# Shaping a minibinder for a TfoX/Sxy family protein

The binder covers a patch of strands and loops on a TfoX/Sxy family protein from Hyphomonadaceae, where aromatic and other hydrophobic side chains lie among polar and charged ones.

Target sequence: MTKQDNPFHTYVEDLFANLGRIRIRKMFGGAGVYSGEDMFALIDQDQIYVKSDDALKADLVDEGGQPFEWTNPNTGKTITMSYVSLPVNALDDRDEASGWARKALDVAVQARRAKVKSPRRTTF

Starting binder, 68 residues: NAEDEMESMFIPELENFYDFMREILRLLEKQAKRNGGSKAEKRSIRKIKKRIRRAEKLLAKKKKEAAQ

Computed backbone of the complex, before any changes:
């Protein structure tokens, strides 16, 4: 129930308005973007990255999206996470952005449902 | 009182953050296998495993409290 004063978060809420109700919550240096129980996007350095499987990643990259790279603070090396930035043409088009966001939400929902069917075992 | 950011998360947010950290761990272990597992890489893996274990304990506590 925290009031948001971040202009970029307000922009993201407006951009994804056609998806329905979303929430943005701070997450160590950035933010997670949620619909219900599912995080379908993240915000890092005023960039929007949507949760992707291989197919959605390919579609986003074809439109100019860039995979999210996390920099390991201990090594300075990067790893590529399963999130891809929105194409530039979606950043001012509510219908386009929400279309991508819907697909990303489907990816997140399927991932959560897969976890419920195969309960996690903690082995490292 | 300053709170640990994980401690202040609601269960759905913490579940998603836990999954995010698990993906980081998987990718770090894959990268370390390719690179021979330097001291810095091994330290990084140990640090994220510790954070993952803390998240698991906190999730269990929060779920138990929510069930009351």
């Amino acid at each position: 129930m925290t009031k948001q004063d971040n202009p970029f978060h307000t922009y993201v809420e407006d951009l994804f308005a056609n998806l329905g109700r979303i929430r943005i919550r701070k997450m160590f240096g950035g933010a997670g973007v949620y619909s219900g129980e599912d995080m379908f996007a993240l915000i890092d350095q005023d960039q929007i990255y949507v949760k992707s499987d291989d197919a959605l990643k390919a579609d986003l990259v074809d439109e100019g999206g860039q995979p999210f790279e996390w920099t390991n603070p201990n090594t300075g090396k990067t790893i590529t996470m399963s999130y891809v930035s929105l194409p530039v043409n979606a950043l001012d088009d509510r219908d386009e952005a929400s279309g991508w966001a819907r697909k990303a939400l489907d990816v997140a929902v399927q991932a959560r449902r897969a976890k419920v069917k195969s309960p996690r075992r903690t082995t490292f | 009182n300053a709170e640990d950011e994980m401690e202040s998360m609601f269960i759905p947010e913490l579940e998603n953050f836990y999954d995010f950290m698990r993906e980081i761990l998987r990718l770090l272990e894959k990268q370390a296998k390719r690179n021979g597992g330097s001291k810095a890489e091994k330290r990084s893996i140990r640090k994220i495993k510790k954070r993952i274990r803390r998240a698991e304990k906190l999730l269990a506590k929060k779920k138990k409290e929510a069930a009351q």

The binder meets this surface mainly through helices 2 and 3. Each trial mutates the template, meaning the best design so far, and is compared with it. All structures and effects come from computation, with nothing measured in the lab. Residues belong to the binder unless marked as the target's.

1. What do Y18A, E23L and I24V do to helix 2? They are predicted to weaken binding greatly. In the template, Y18 rests against target R120, E23 against target M81, and I24 against target W70, I79 and M81. Shrinking Y18 and I24 may loosen this fit, but the variant cannot be placed reliably, so its contacts are unknown.

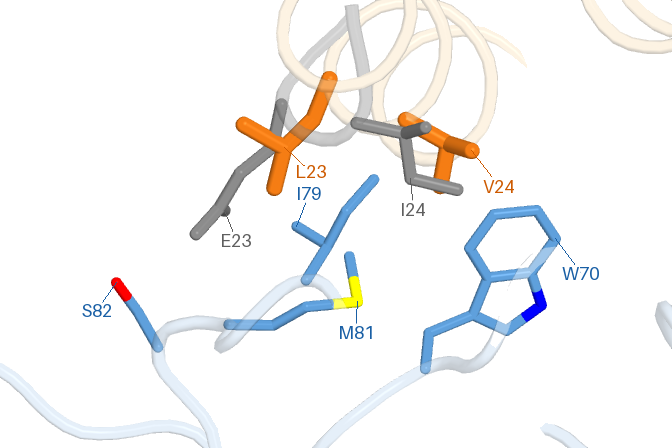
I24V and E23L are shown with target W70, I79, M81 and S82, with old side chains gray, new ones orange and target residues blue. Each close-up shows one of several predicted models, with close polar atoms joined by dashes; a bond that most other predictions lack is treated as absent in the text.

2. How does helix 3 respond to K49L, R53T and E56L? Predicted affinity is far lower. K49 and R53 originally lie against target F124, and E56 against target T122. Long charged side chains can offer useful packing surface, though without a dependable model of the variant that explanation is tentative.

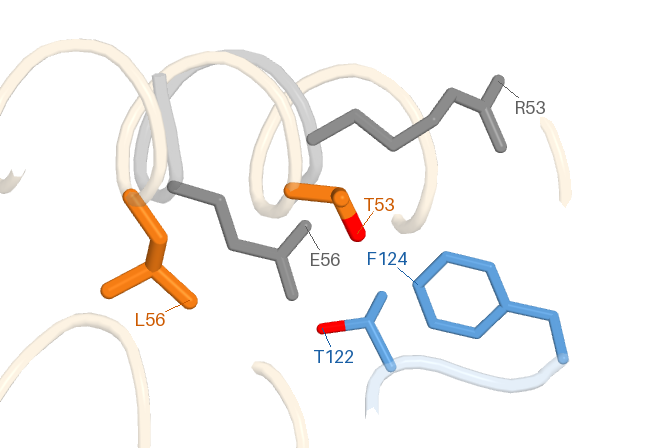
E56L and R53T are overlaid on the template's pose beside target T122 and F124.

3. What if E5F, E23Y and K49W put an aromatic residue in each helix? The result is a much poorer predicted binder. E5 only grazes target F28 in the template, while E23 meets target M81 and K49 meets target F124. The rings may be too bulky, but their positions are uncertain.

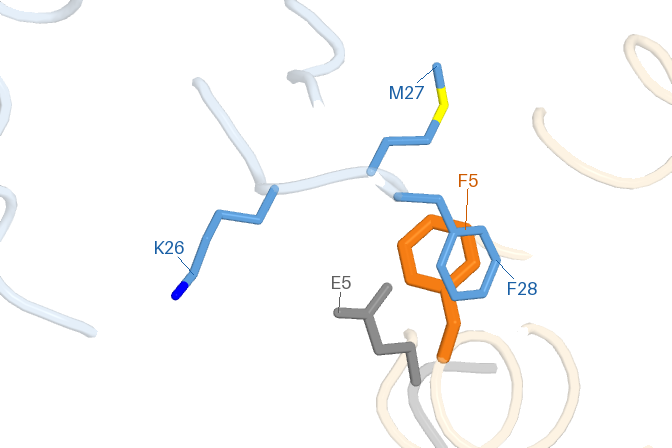
E5F is overlaid on the template's pose near target K26, M27 and F28.

4. What happens with I24E and S44A? Predicted binding is sharply reduced, and no clear binding arrangement emerges. I24E puts a charge where the template faces hydrophobic target W70, I79 and M81, which is probably costly. On helix 3, alanine also lacks the hydroxyl that lets S44 hydrogen-bond to target N72.

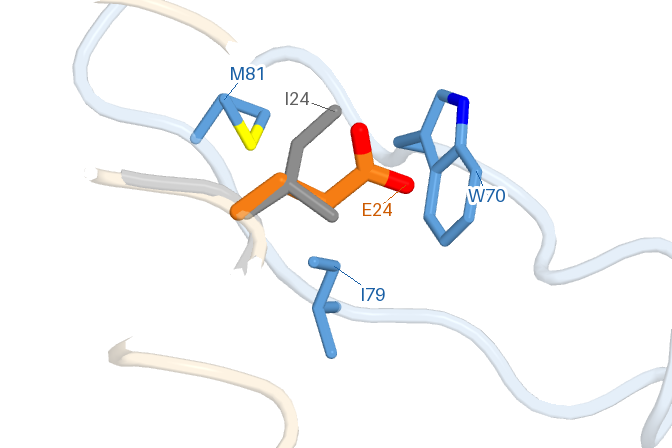
I24E is overlaid on the template's pose with target W70, I79 and M81.

5. Do R22L on helix 2 and R43K on helix 3 make a difference? They are predicted to strengthen binding. R22 leans on target F124, whereas L22 has no lasting partner, and position 43 has none before or after. The contacts do not explain the gain. Both mutations enter the template.

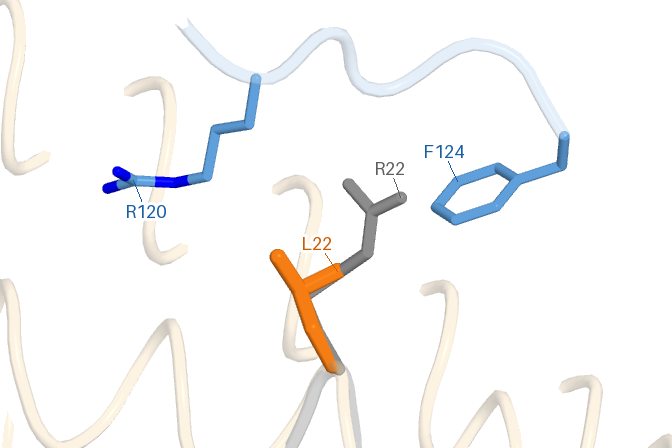
R22L is shown with target R120 and F124.

6. How do P12K and D19E fare on helix 2? Predicted binding is far weaker. P12 sits against target E37, and D19 forms salt bridges with target K115 and R120. Replacing proline could alter the start of the helix, and glutamate could shift the charge, but the new complex is too uncertain to tell.

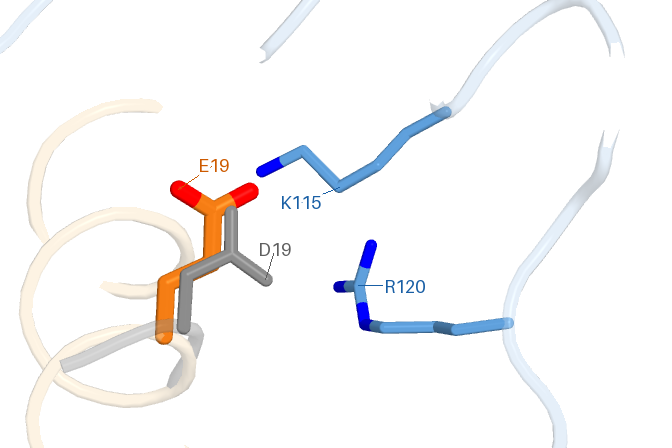
D19E is overlaid on the template's pose beside target K115 and R120.

7. What comes of E13K, L25D and L28F, all on helix 2? Predicted affinity drops steeply, and the variant has no trustworthy placement. E13K reverses a charge paired with target R23, L25D puts an acid where leucine meets target F124, and L28F enlarges a side chain lying against target W70 and I79. Any of these could be responsible.

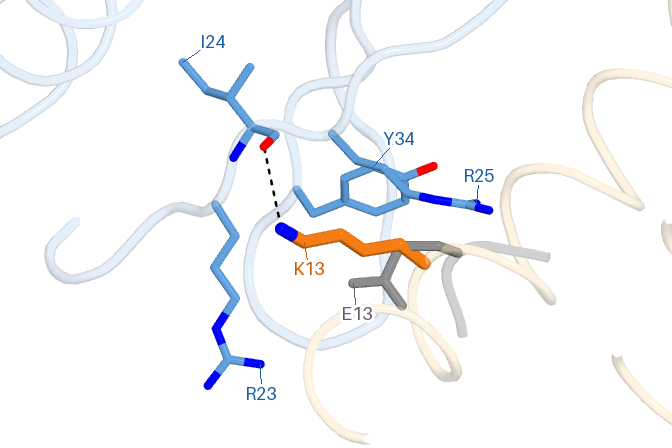
E13K is shown with target R23, I24, R25 and Y34.

8. Where do F10L, L28Y and E41M lead? They give a far poorer predicted binder. Loop residue L10 merely brushes target R23. Y28 keeps leucine's contact with target I79, reaches target N72 and hydrogen-bonds to target W70. On helix 3, M41 touches target T75 but gives up the salt bridge to target K77, a loss the new contacts may fail to repay.

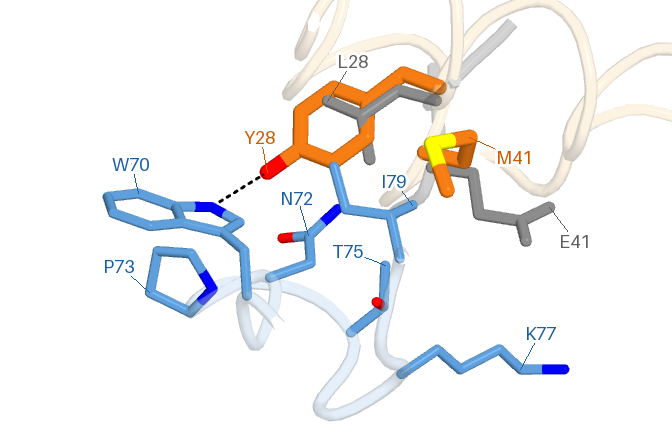
L28Y and E41M are shown with target W70, N72, T75, K77 and I79.

9. What is the effect of A2M, L22M and N35D? Predicted binding is improved. On helix 1, M2 reaches target F28, and on helix 2, M22 reaches target T122; neither predecessor has a regular partner. D35 turns a glancing contact with target K77 into a salt bridge. Nearby, Q31 settles against that lysine, and Y18 gains a hydrogen bond to target T122. Longer reach and complementary charge plausibly both help, and all three mutations join the template.

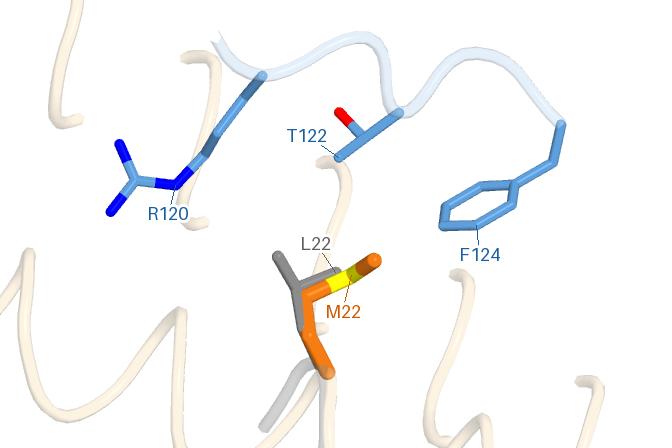
L22M is shown with target R120, T122 and F124.

10. Do I24M and S44G change things? Predicted binding is essentially unchanged, so the template stays. M24 retains contact with target W70, I79 and M81 and adds target F28, while G44 loses the hydrogen bond to target N72. Some contacts elsewhere also slip, including Y18's bond to target T122. Gains and losses may cancel, or each may matter little.

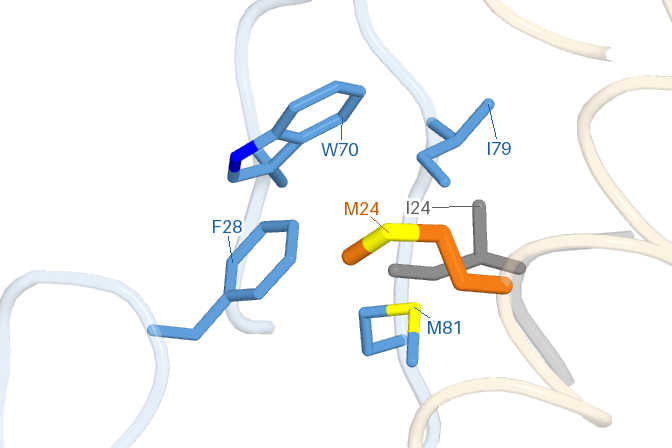
I24M is shown with target F28, W70, I79 and M81.

11. What about N16Q, K49A and E56M? Predicted affinity is lower. On helix 2, Q16 still lies against target Y34 and M39, but lacks the hydrogen bonds N16 makes to the backbone of target E37 and M39. The longer amide may overshoot them. A49 also keeps little contact with target F124, and M56 loses the hydrogen bond to target T122, so the cause may be shared.

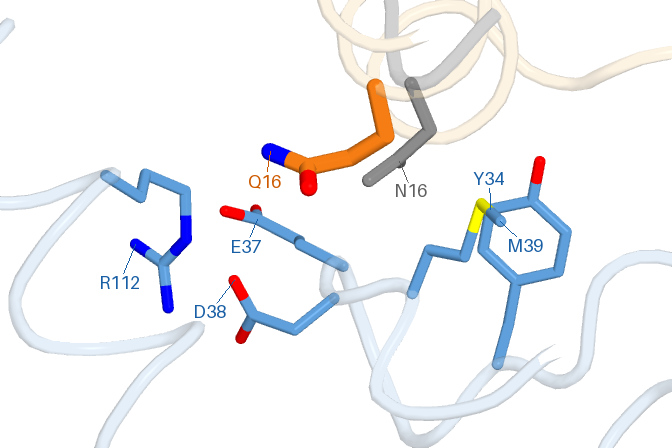
N16Q is shown with target Y34, E37, D38 and M39.

12. How does helix 3 take A40I, E41R and K47V? They are predicted to weaken binding severely. In the template, A40 skims target N74 and T75, E41 pairs with target K77, and K47 hydrogen-bonds to target N74. The variant's position is unresolved, but arginine could repel the target lysine, and valine's side chain cannot form a hydrogen bond.

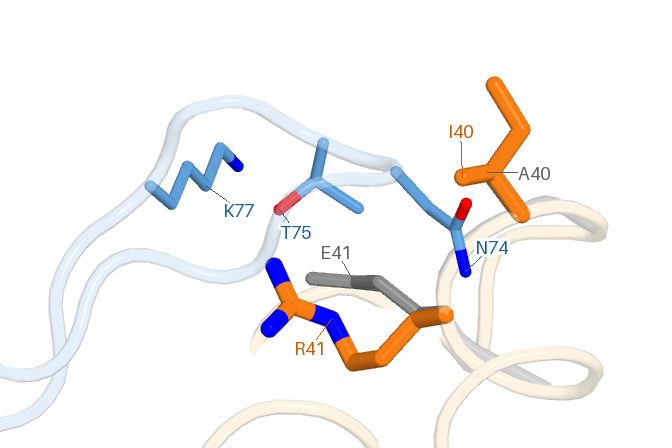
A40I and E41R are shown with target N74, T75 and K77.

13. What follows from D19E and F20A, side by side on helix 2? Predicted binding is greatly reduced. E19 keeps the salt bridge to target K115 and adds one to target R120. However, F20 nestles against target L42, M81 and Y83, whereas A20 scarcely reaches that methionine, and L27 and L28 lose hydrophobic contacts too. The missing ring is a likely cause, although D19E also appears in trial 6 and cannot be cleared.

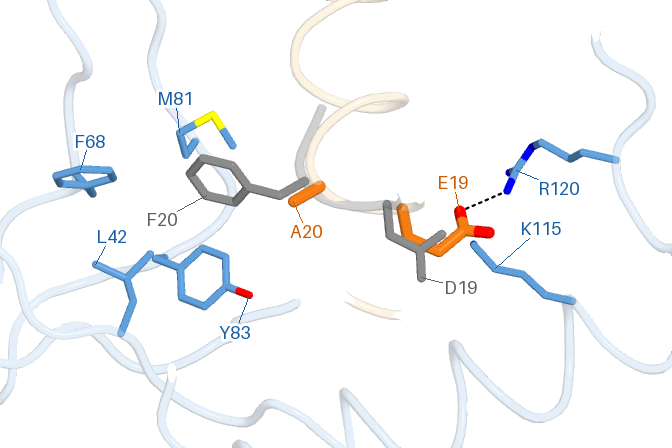
F20A and D19E are shown with target L42, M81, Y83, K115 and R120.

14. How do F20M, E23Q and L28A compare with the template? Predicted binding is weaker. M20 keeps target M81 but trades target L42 and Y83 for target M27 and M39. Q23 still hydrogen-bonds to target S82, though no longer to its backbone, and A28 largely withdraws from target W70 and I79. Less complete hydrophobic packing may account for the decline.

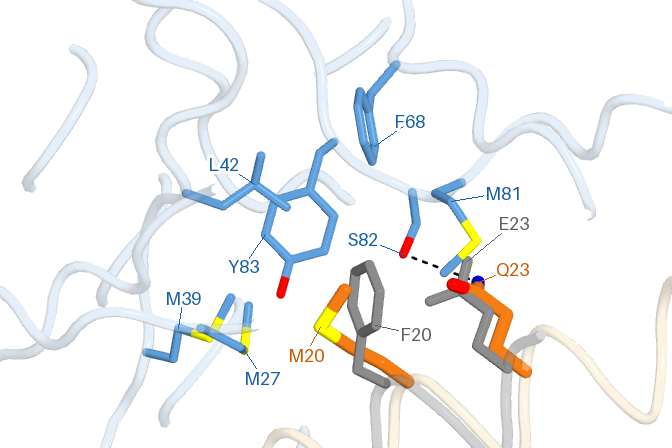
F20M and E23Q are shown with target M27, M39, L42, M81, S82 and Y83.

15. What do P12L and E13F bring to the start of helix 2? Predicted affinity is much lower. L12 meets target E37 as proline does. F13 lies against target R25 and Y34 but cannot reproduce the salt bridge that E13 makes to target R25 in this template. M2 also loses target F28. Packing seems a poor substitute for the charge pair, though removing proline may contribute.

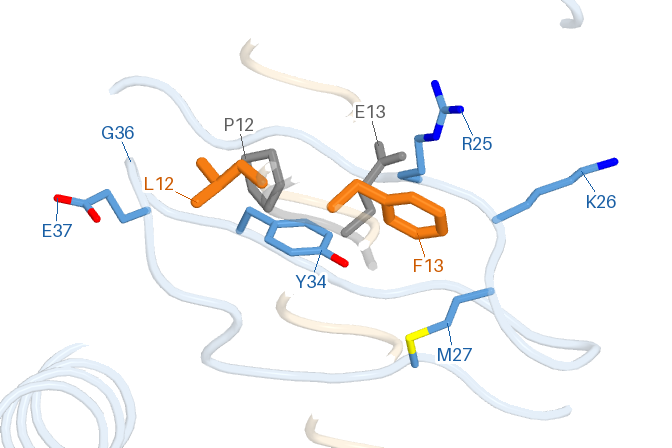
E13F and P12L are shown with target R25, Y34 and E37.

16. What happens when E13N is combined with K47I and K49E? The variant is a far poorer predicted binder. N13 keeps target Y34 but loses the salt bridge to target R25. On helix 3, I47 gives up the hydrogen bond to target N74, and E49 leaves target F124, as does L25 on helix 2. These scattered losses probably add up.

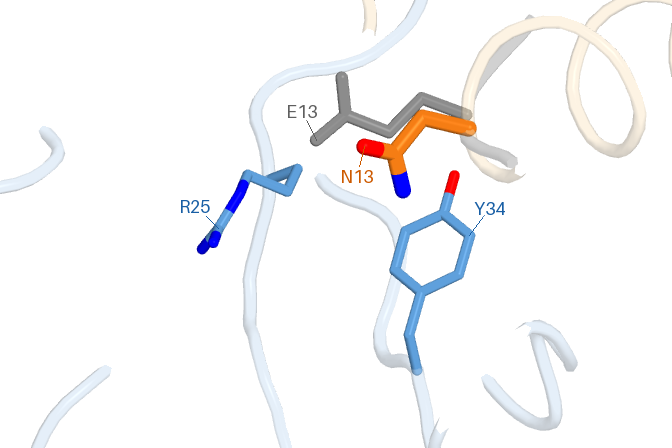
E13N is shown with target R25 and Y34.

17. Do M9I and L28M, both hydrophobic swaps, matter? Predicted binding is much weaker. Loop position 9 has no persistent target partner in either form. M28 only brushes target W70, N72 and I79, where leucine rests against the tryptophan and isoleucine, and M2 loses target F28. Leucine's branched shape may fit better, but an indirect effect from the loop is also possible.

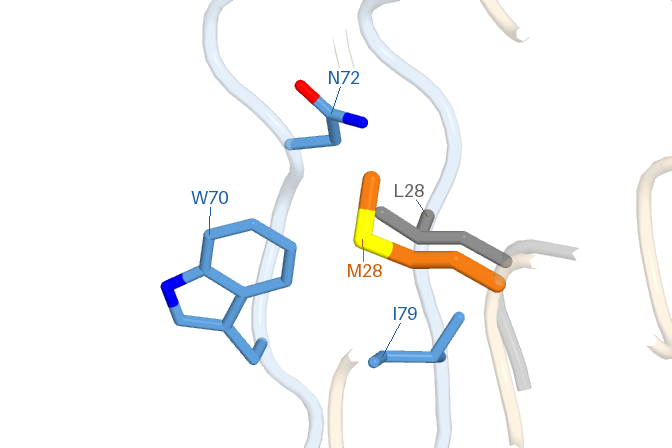
L28M is shown with target W70, N72 and I79.

The best design is the one from trial 9. It carries A2M, R22M (by way of leucine), N35D and R43K. Its interface is modelled with confidence, and its predicted binding is far stronger than that of the starting design.

Final sequence: NMEDEMESMFIPELENFYDFMMEILRLLEKQAKRDGGSKAEKKSIRKIKKRIRRAEKLLAKKKKEAAQ

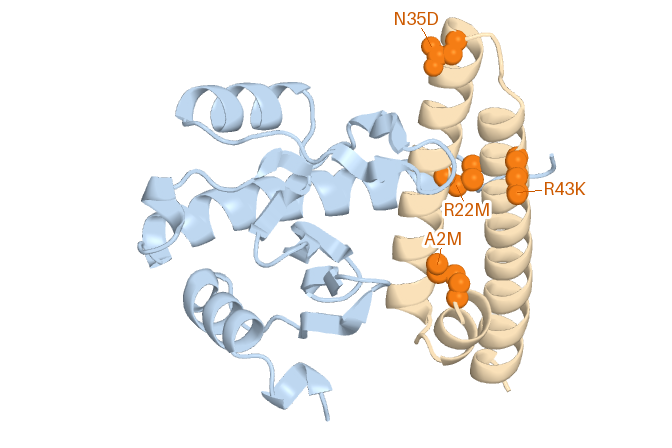
The final complex is shown with the target pale blue, the binder pale orange and the side chains that differ from the start as orange spheres.

So what does this target want? The predictions favor a hydrophobic face on helix 2: F17 against target M27 and F28, an aromatic F20 against target L42, M81 and Y83, and aliphatic I24, L27 and L28 across target W70, I79 and M81. Methionine appears tolerable at position 24, while every variant replacing L28 fares worse.

Around that face, they favor matched polar partners: acids at 13 for target R25, at 19 for target K115, and at 35 and 41 for target K77. The short amide of N16 suits the target backbone, and K47 supplies a hydrogen bond to target N74. Methionines at 2 and 22 extend the interface to target F28 and T122, while L25 and the long K49 and R53 side chains cover target F124.

The predictions disfavor shrinking or charging the hydrophobic face, removing or reversing the paired acids, and swapping the polar contacts of helix 3 for hydrophobic ones. Because every trial combines mutations, each preference at a single position remains an inference.